Engineer: The target is a Solanoideae disease resistance R13L4/SHOC-2-like LRR domain-containing protein: MTKLRSLTVSSESPLDQSIKMESLTKSTKNLEKLKLQVHMKKLPEWFGSLNCLHSLYRFKNFLTEDPFPILGKLPSLAILTLASSAYKNSIVNFPPGGFPKLKLLRILGMENWTTWMPIEKGSMPEIQFLLIADCPRLTSLPDGFNHLTSLDDLTFMDMSLVFAHKLQKRDKWKISHVKEGQIVKEKLNTPHVN

The starting nanobody, numbered sequentially: QVQLQESGGGLVQAGGSLRLSCAASGSSISFWDVTWYRQAPGKQREWVATMEPVNRKSYASSVEGRFTLSRDNAKNTVYLQMNSLKPEDTAVYYCNLRIFDTEYWGQGTQVTVSS

Modelled complex:
Amino acid sequence: MTKLRSLTVSSESPLDQSIKMESLTKSTKNLEKLKLQVHMKKLPEWFGSLNCLHSLYRFKNFLTEDPFPILGKLPSLAILTLASSAYKNSIVNFPPGGFPKLKLLRILGMENWTTWMPIEKGSMPEIQFLLIADCPRLTSLPDGFNHLTSLDDLTFMDMSLVFAHKLQKRDKWKISHVKEGQIVKEKLNTPHVN
Amino acid sequence: QVQLQESGGGLVQAGGSLRLSCAASGSSISFWDVTWYRQAPGKQREWVATMEPVNRKSYASSVEGRFTLSRDNAKNTVYLQMNSLKPEDTAVYYCNLRIFDTEYWGQGTQVTVSS
Repeated sequence: MTKLRSLTVSSESPLDQSIKMESLTKSTKNLEKLKLQVHMKKLPEWFGSLNCLHSLYRFKNFLTEDPFPILGKLPSLAILTLASSAYKNSIVNFPPGGFPKLKLLRILGMENWTTWMPIEKGSMPEIQFLLIADCPRLTSLPDGFNHLTSLDDLTFMDMSLVFAHKLQKRDKWKISHVKEGQIVKEKLNTPHVN
Repeated sequence: QVQLQESGGGLVQAGGSLRLSCAASGSSISFWDVTWYRQAPGKQREWVATMEPVNRKSYASSVEGRFTLSRDNAKNTVYLQMNSLKPEDTAVYYCNLRIFDTEYWGQGTQVTVSS
């Protein structure tokens, strides 16, 4: 267990998930990759001690408490994926000076996300790849998005018509630092469904 | 809307080499776990190799040392270089892009290794 470098945790019961997660704390100090598909209200506090963690894949966690202050302090985290209701709150805030080594961020299926708080200069200083998909209530890029000067590839897939319109009409200058050929826009969906 | 096209298959003698290509459109290939699978007639599909984001690579034991993954971001393409080919490498090779339960498949390319 102390040699464990990659772990996948999956459970259908919230109570079982909580007990199993707490019992893993001592065995995870060298963990480099974690795939987490468990229901939880918040990240366990010991996540902040995962100093070797470079890849975190979160799926169907249904978090209601803000995980970003804990995750943003991780010294080695290079890959973060949030998928299929990993976070249920409407607000995403990437903390100032946070995510010092993050290179790839993938956000898929954050159905309640409406508000992207301003990105301060110095946040995510090494980010290279950003994918945002199927976040239907997000309508615009945040102020300070242009601070992500290391960004090479940016992809938006299956976003709302409002988001696509604002990106083209108002927010285009926020992505001028990204190569034009690396930005993918979705076609407008038919307006038959509310 | 992501689409994949495999190419580079063909007929080759044992000991020969082929390079397979998986070209993507609709998304940067660097965002995805890119996996090659193969399926011989009458057999189950088997895992061959995976390129994770930021160039982490892994290989099935049956191909390790003979097959090599690489990527060309300008062409949005992942390659599988296959050296020292054996008749048991004969199969249709498929490219897969995946993030958790979101995935896309190509149509496959035939590799035939004659003895």

Analyst: All structures and outcomes here are computed predictions, not assay results.

Engineer: The first mutant is p.Val54Leu in CDR2, where valine rests against target Ile79 and Lys103. What happens?

Analyst: It is expected to help and becomes the running best. The pose shifts, and leucine keeps those neighbours while adding target Phe129, probably because its longer side chain reaches the ring.

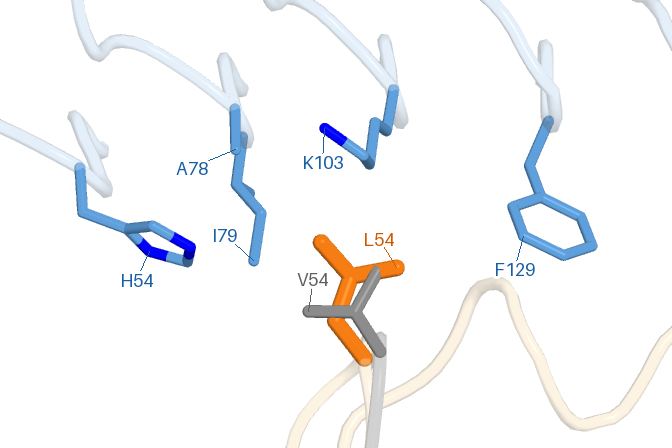
p.Val54Leu, old side chain gray and new orange, with target Ile79, Lys103 and Phe129 in blue. Throughout, dashed lines are the polar contacts of just the one model drawn; the discussion ignores those that don't recur across predictions.

Engineer: What about p.Phe100Leu with p.Asp101Glu in CDR3? Phe100 contacts target Tyr57, Arg58, Phe59, Thr81 and Ala83; Asp101 touches Phe59.

Analyst: The modelled interaction gets stronger, so both stay. Leu100 retains target Tyr57, Phe59 and Thr81, while Glu101 adds a salt bridge to Lys60. Glutamate's extra reach may matter, though the changes aren't separated.

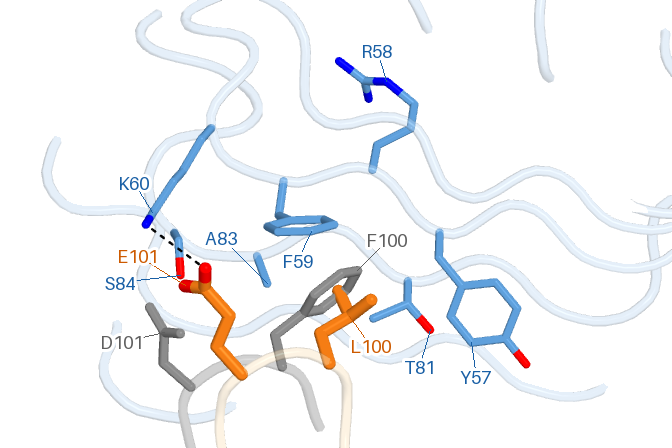
p.Phe100Leu and p.Asp101Glu with target Tyr57, Phe59 and Lys60.

Engineer: And p.Leu54Val with p.Ile99Trp? Leu54 meets target Ile79, Lys103 and Phe129; CDR3's Ile99 meets Arg106.

Analyst: This is predicted to destabilize the complex severely and is dropped. No reliable binding arrangement emerges. Val54 allowed one originally, so bulky tryptophan is a suspect, but that remains unproven.

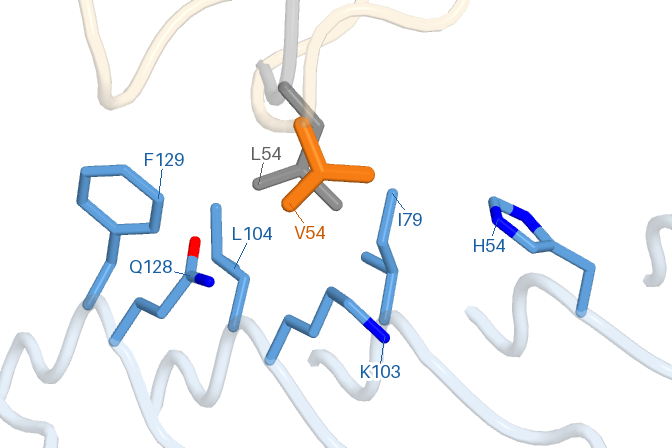
p.Leu54Val with target Ile79, Lys103 and Phe129.

Engineer: In CDR1, Ser30 lies against target Phe129. How does p.Ser30Val fare?

Analyst: It is predicted to be beneficial and joins the running best. Valine touches target Phe129 and Asp153; its small nonpolar branch plausibly suits the aromatic face better than a hydroxyl.

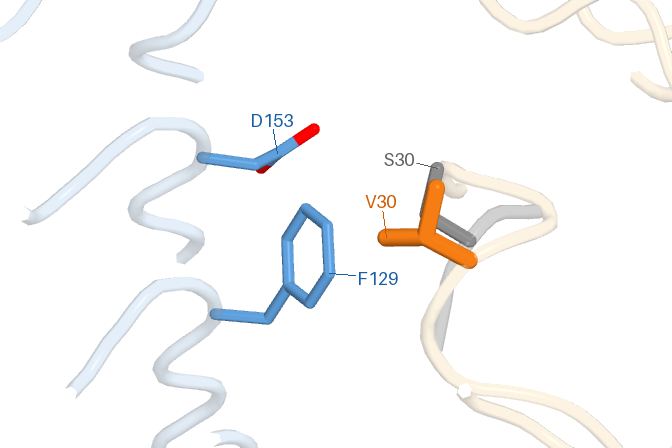
p.Ser30Val with target Phe129 and Asp153.

Engineer: Next come p.Ser28Arg and p.Arg56Lys. Ser28 hydrogen-bonds to target Asp153, and Arg56 forms a salt bridge with target Glu32.

Analyst: Together they are predicted to stabilize the complex, and both carry forward. Arg28 makes a salt bridge with target Asp153 and reaches Glu180 and Gln182, while Lys56 has no lasting partner. A positive charge in this acidic patch may outweigh the lost bridge.

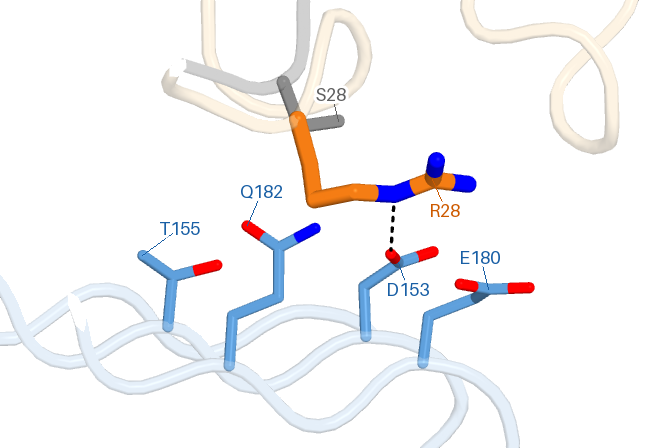
p.Ser28Arg with target Asp153, Glu180 and Gln182.

Engineer: What does p.Asn55Asp do? This CDR2 asparagine has no persistent target contact.

Analyst: The prediction is neutral, so the running best stands. Aspartate also finds no partner, presumably leaving its charge little to act on.

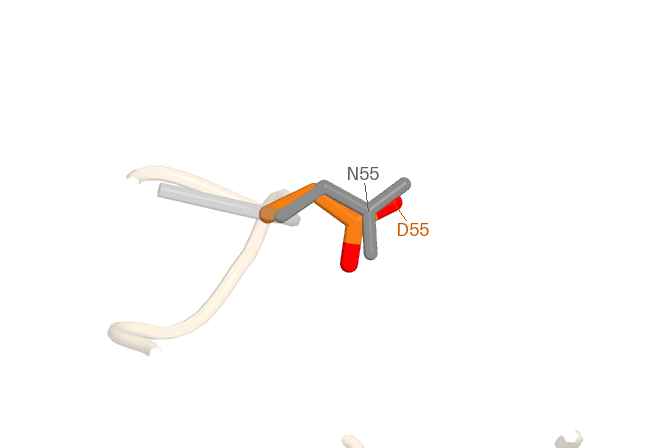
p.Asn55Asp, with no target residue close enough to draw.

Engineer: Consider p.Arg28Phe with p.Leu54Ile. Arg28 engages target Asp153, Glu180 and Gln182; Leu54 touches Ala78, Ile79, Lys103 and Phe129.

Analyst: The modelled interaction gets much weaker, and neither stays. Phe28 lies against target Met157 instead, and Ile54 meets only Ile79 and Leu104. Losing the salt bridge and loosening the CDR2 packing could both contribute.

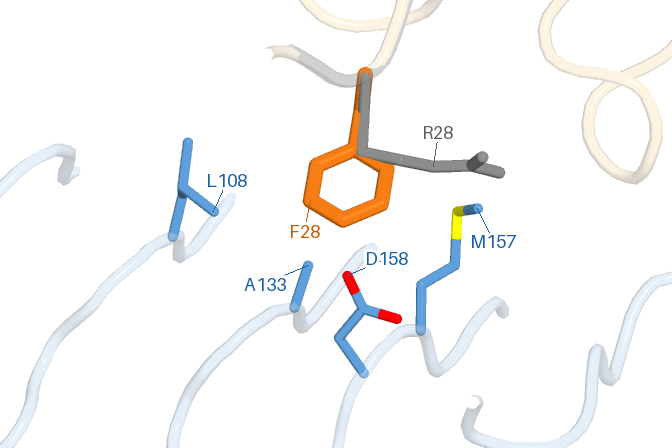
p.Arg28Phe, the old binder overlaid on the new pose, with target Leu108 and Met157.

Engineer: How about p.Asp33Asn with p.Asn55Asp? Neither original residue consistently touches the target.

Analyst: No appreciable difference is predicted, and the pair is left out. Both replacements remain unengaged, which probably explains it, although binder Thr102 picks up target Asn189.

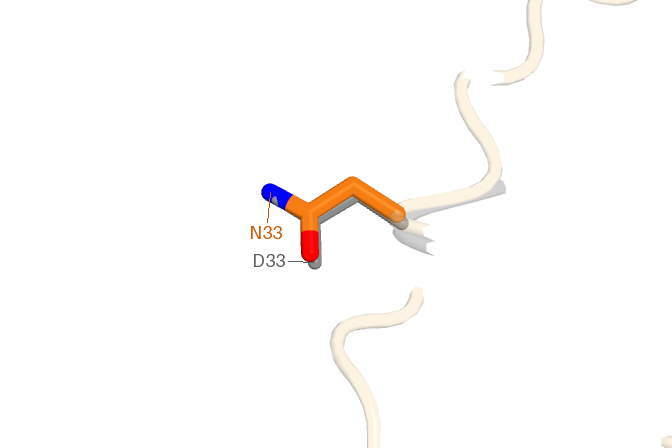
p.Asp33Asn, with no target residue within drawing range.

Engineer: And p.Ile29Val, at a CDR1 position without a regular target partner?

Analyst: It is predicted to be neutral and isn't kept. Valine likewise stays off the target, so the missing carbon seems unimportant. Binder Ile99 gains target Leu108 without evident benefit.

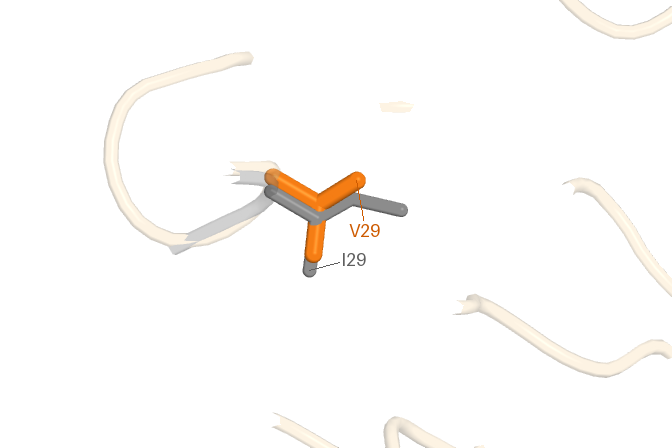
p.Ile29Val, with no target residue nearby to show.

Engineer: Now p.Phe31Ile. Phe31 sits among target Leu104, Phe129, Leu130, Leu131, Asp153 and Thr155, and its backbone hydrogen-bonds to Arg106.

Analyst: That is expected to hurt, so phenylalanine stays. Isoleucine preserves the backbone bond but packs only against target Leu104 and Leu131. It is hydrophobic too, yet apparently cannot cover the surface that the broad ring does.

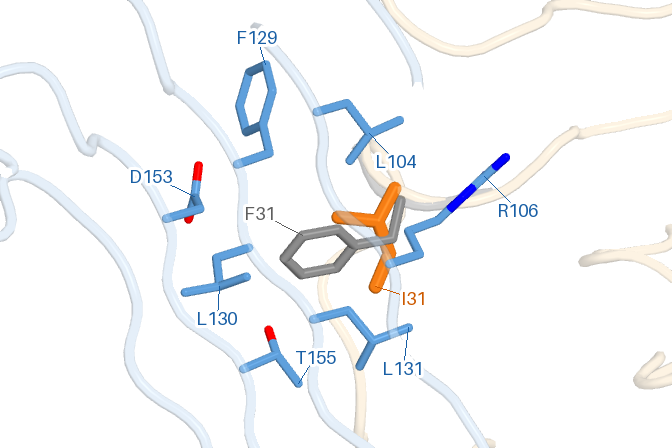
p.Phe31Ile with target Leu104, Phe129 and Leu131.

Engineer: What if p.Ile29Val and p.Asn55Asp are combined? Neither starting residue holds on to the target.

Analyst: The modelled interaction is essentially unchanged, as is the running best. Neither replacement engages the target, consistent with their separate results.

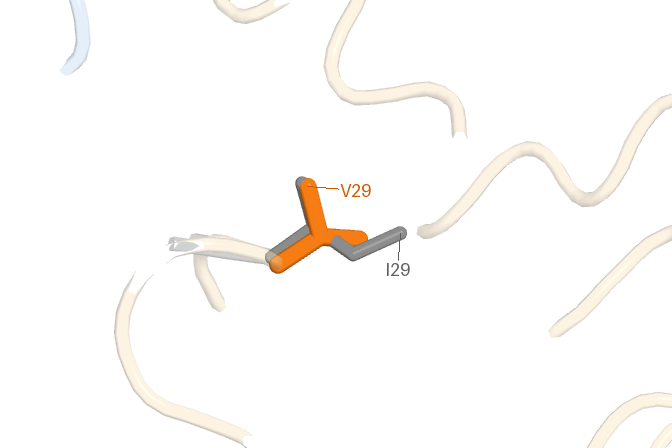
p.Ile29Val, with no target residue near enough to appear.

Engineer: Take p.Gly26Leu with p.Ser27Thr in CDR1. Gly26 grazes target Met157, and Ser27 brushes Met157 and Gln182.

Analyst: The pair is expected to help and enters the running best. Both new residues skim target Met157, with Leu26 also near Val184. Such light contacts explain little, so the accompanying pose shift may matter more. Binder Phe31 and Trp32 now pack against target Arg106, and Arg28 against Thr155, while binder Ile99 loses Arg106 and Leu100 loses Phe59.

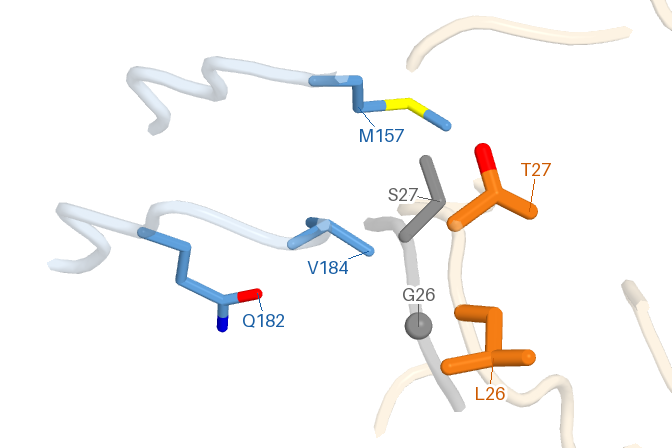
p.Gly26Leu and p.Ser27Thr with target Met157, Gln182 and Val184.

Engineer: What follows from p.Arg28Ile? Arg28 now forms salt bridges with target Asp153 and Glu180 and touches Thr155.

Analyst: It is predicted to be strongly deleterious, so arginine remains. Isoleucine merely touches target Asp153, the pose moves, and binder Trp32 loses Arg106, Leu108 and Leu131. This single change suggests that a long, positive side chain helps anchor the loop.

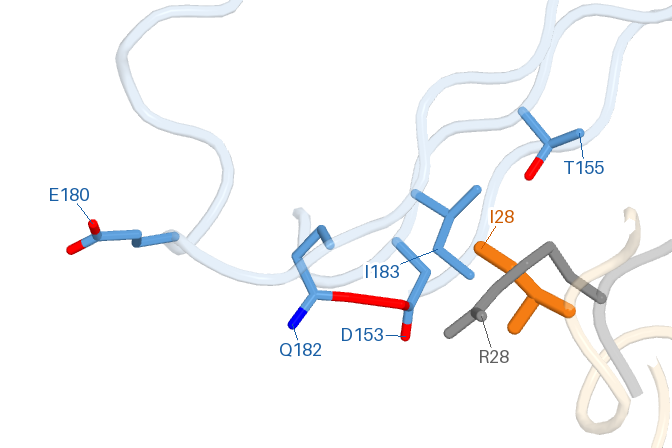
p.Arg28Ile with target Asp153, Thr155 and Glu180.

Engineer: And p.Phe31Asp? The ring lies across the target's Phe129 and Leu131 patch and also touches Arg106.

Analyst: A large destabilization of the complex is predicted, and the change is discarded. Only the backbone bond to target Arg106 survives at this position, and in the shifted pose binder Val30 loses Phe129 and Asp153. A small carboxylate probably suits neither the nonpolar surface nor the nearby negative charge of target Asp153.

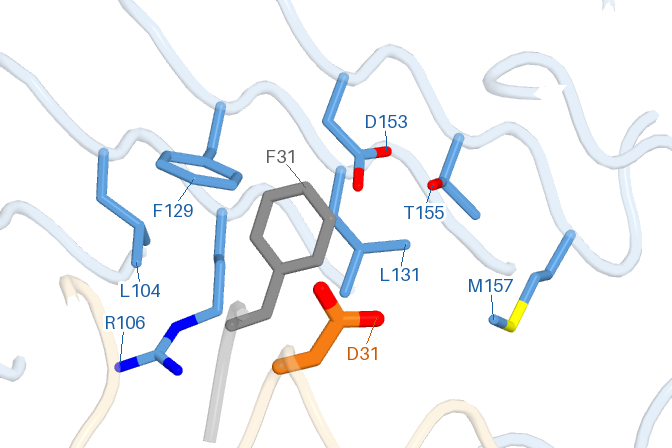
p.Phe31Asp with target Arg106, Phe129, Leu131 and Asp153.

Engineer: Then p.Phe31Trp with p.Leu100Ile? Phe31 occupies that same patch, and Leu100 contacts target Tyr57, Ala83 and Leu108.

Analyst: They are expected to hurt considerably, and neither is retained. Trp31 keeps much of the packing and hydrogen-bonds to target Thr155, but loses Leu104. Ile100 trades target Leu108 for Phe59 and Thr81. The pose shifts, perhaps to accommodate the larger ring, but these contacts don't explain so large a loss or single out either change.

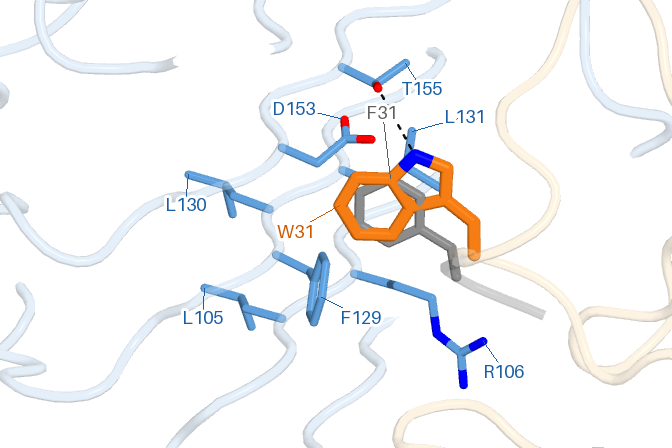
p.Phe31Trp with target Phe129, Leu131 and Thr155.

Engineer: What about p.Val30Trp with p.Trp32Phe? Val30 touches target Phe129 and Asp153; Trp32 touches Arg106, Leu108 and Leu131.

Analyst: The modelled interaction gets weaker, leaving the running best in place. Trp30 finds no new partners, and Phe32 keeps only target Leu131. The smaller ring may fall short of Arg106 and Leu108, though added bulk at 30 could also contribute.

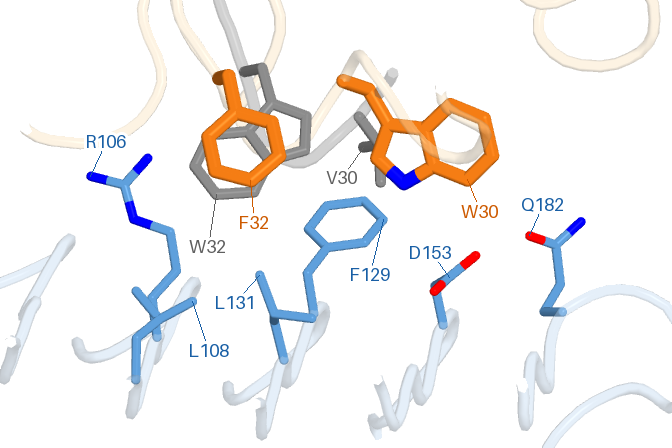
p.Val30Trp and p.Trp32Phe with target Arg106, Leu108, Phe129 and Leu131.

Engineer: Suppose p.Phe31Ile accompanies p.Leu54Ile. Phe31 covers its usual patch, and Leu54 meets target Ile79, Lys103 and Phe129.

Analyst: The combination is predicted to be deleterious and is set aside. The pose moves, Ile31 retains only target Leu131 and its backbone bond, and Ile54 loses Phe129. Since p.Phe31Ile alone is expected to hurt, the share due to position 54 is unclear.

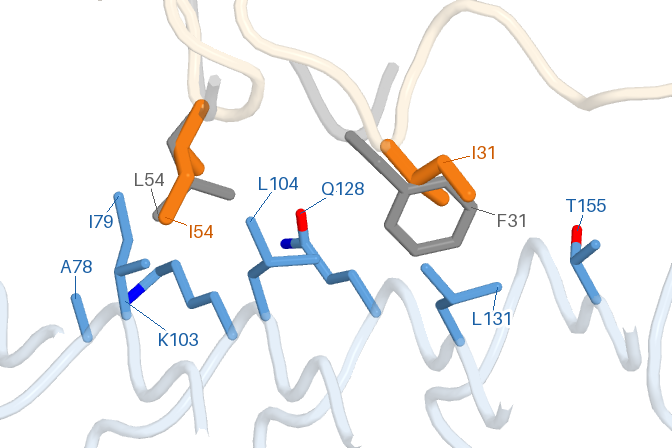
p.Phe31Ile and p.Leu54Ile with target Ile79, Lys103 and Leu131.

Engineer: And p.Phe31Leu with p.Leu54Val, replacing those same residues that both touch target Phe129?

Analyst: This mutant is predicted to destabilize the complex and isn't adopted. Leu31 keeps the backbone bond and target Phe129, Leu131 and Thr155, while Val54 reaches only Ile79. With the pose shifted, binder Trp32 also loses target Arg106 and Leu108. The smaller side chains probably leave both sites underfilled.

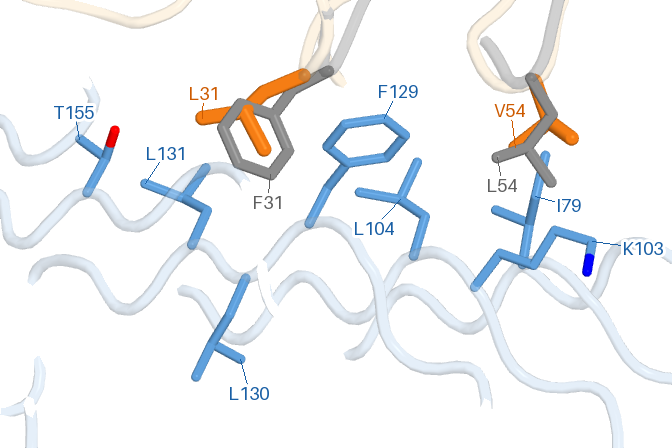
p.Phe31Leu and p.Leu54Val with target Ile79, Phe129 and Leu131.

Engineer: Which design comes out best overall?

Analyst: The one carrying p.Gly26Leu, p.Ser27Thr, p.Ser28Arg, p.Ser30Val, p.Val54Leu, p.Arg56Lys, p.Phe100Leu and p.Asp101Glu. Its predicted interaction is far stronger than the starting design's, with a confidently modelled interface.

Its sequence is: QVQLQESGGGLVQAGGSLRLSCAASLTRIVFWDVTWYRQAPGKQREWVATMEPLNKKSYASSVEGRFTLSRDNAKNTVYLQMNSLKPEDTAVYYCNLRILETEYWGQGTQVTVSS

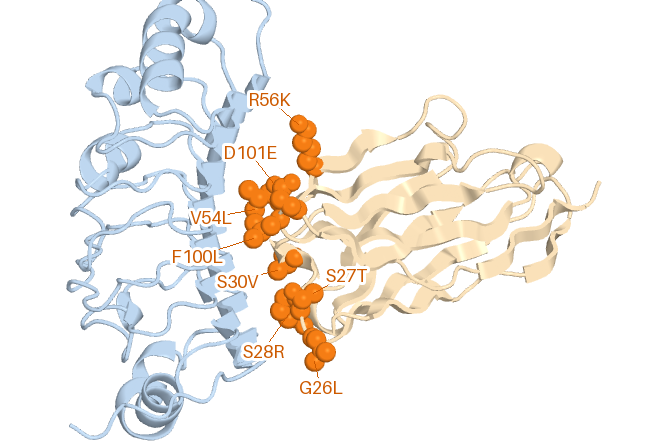
The final complex, target pale blue and binder pale orange, with side chains that differ from the start as orange spheres.

Engineer: So what does this target want from a binder?

Analyst: The predictions favor a CDR1 that combines charge with close packing against the target's strands. That means Arg28 pairing with target Asp153 and Glu180, compact Val30 against Phe129, and Phe31 spanning the patch around Phe129 and Leu131, its backbone bonded to Arg106. Trp32 covers target Arg106, Leu108 and Leu131, though its contribution isn't isolated.

In CDR2, they favor leucine at 54, long enough to link target Ile79 and Lys103 with Phe129. Binder Pro53 rests on target Leu104, and Glu52 pairs with Lys33. Binder Lys56 also lies near that like-charged lysine, so it may simply be a passenger. In CDR3, nonpolar Leu100 meets target Tyr57, Ala83 and Leu108, while acidic Glu101 ends up paired with Lys35.

The predictions argue against nonpolar replacements at 28 and smaller or acidic residues at 31. Tryptophan at 30, 31 or 99 and isoleucine at 54 warrant caution, although each appears only alongside another change. Conservative changes at 29, 33 and 55, which lack steady target contacts, are expected to offer little.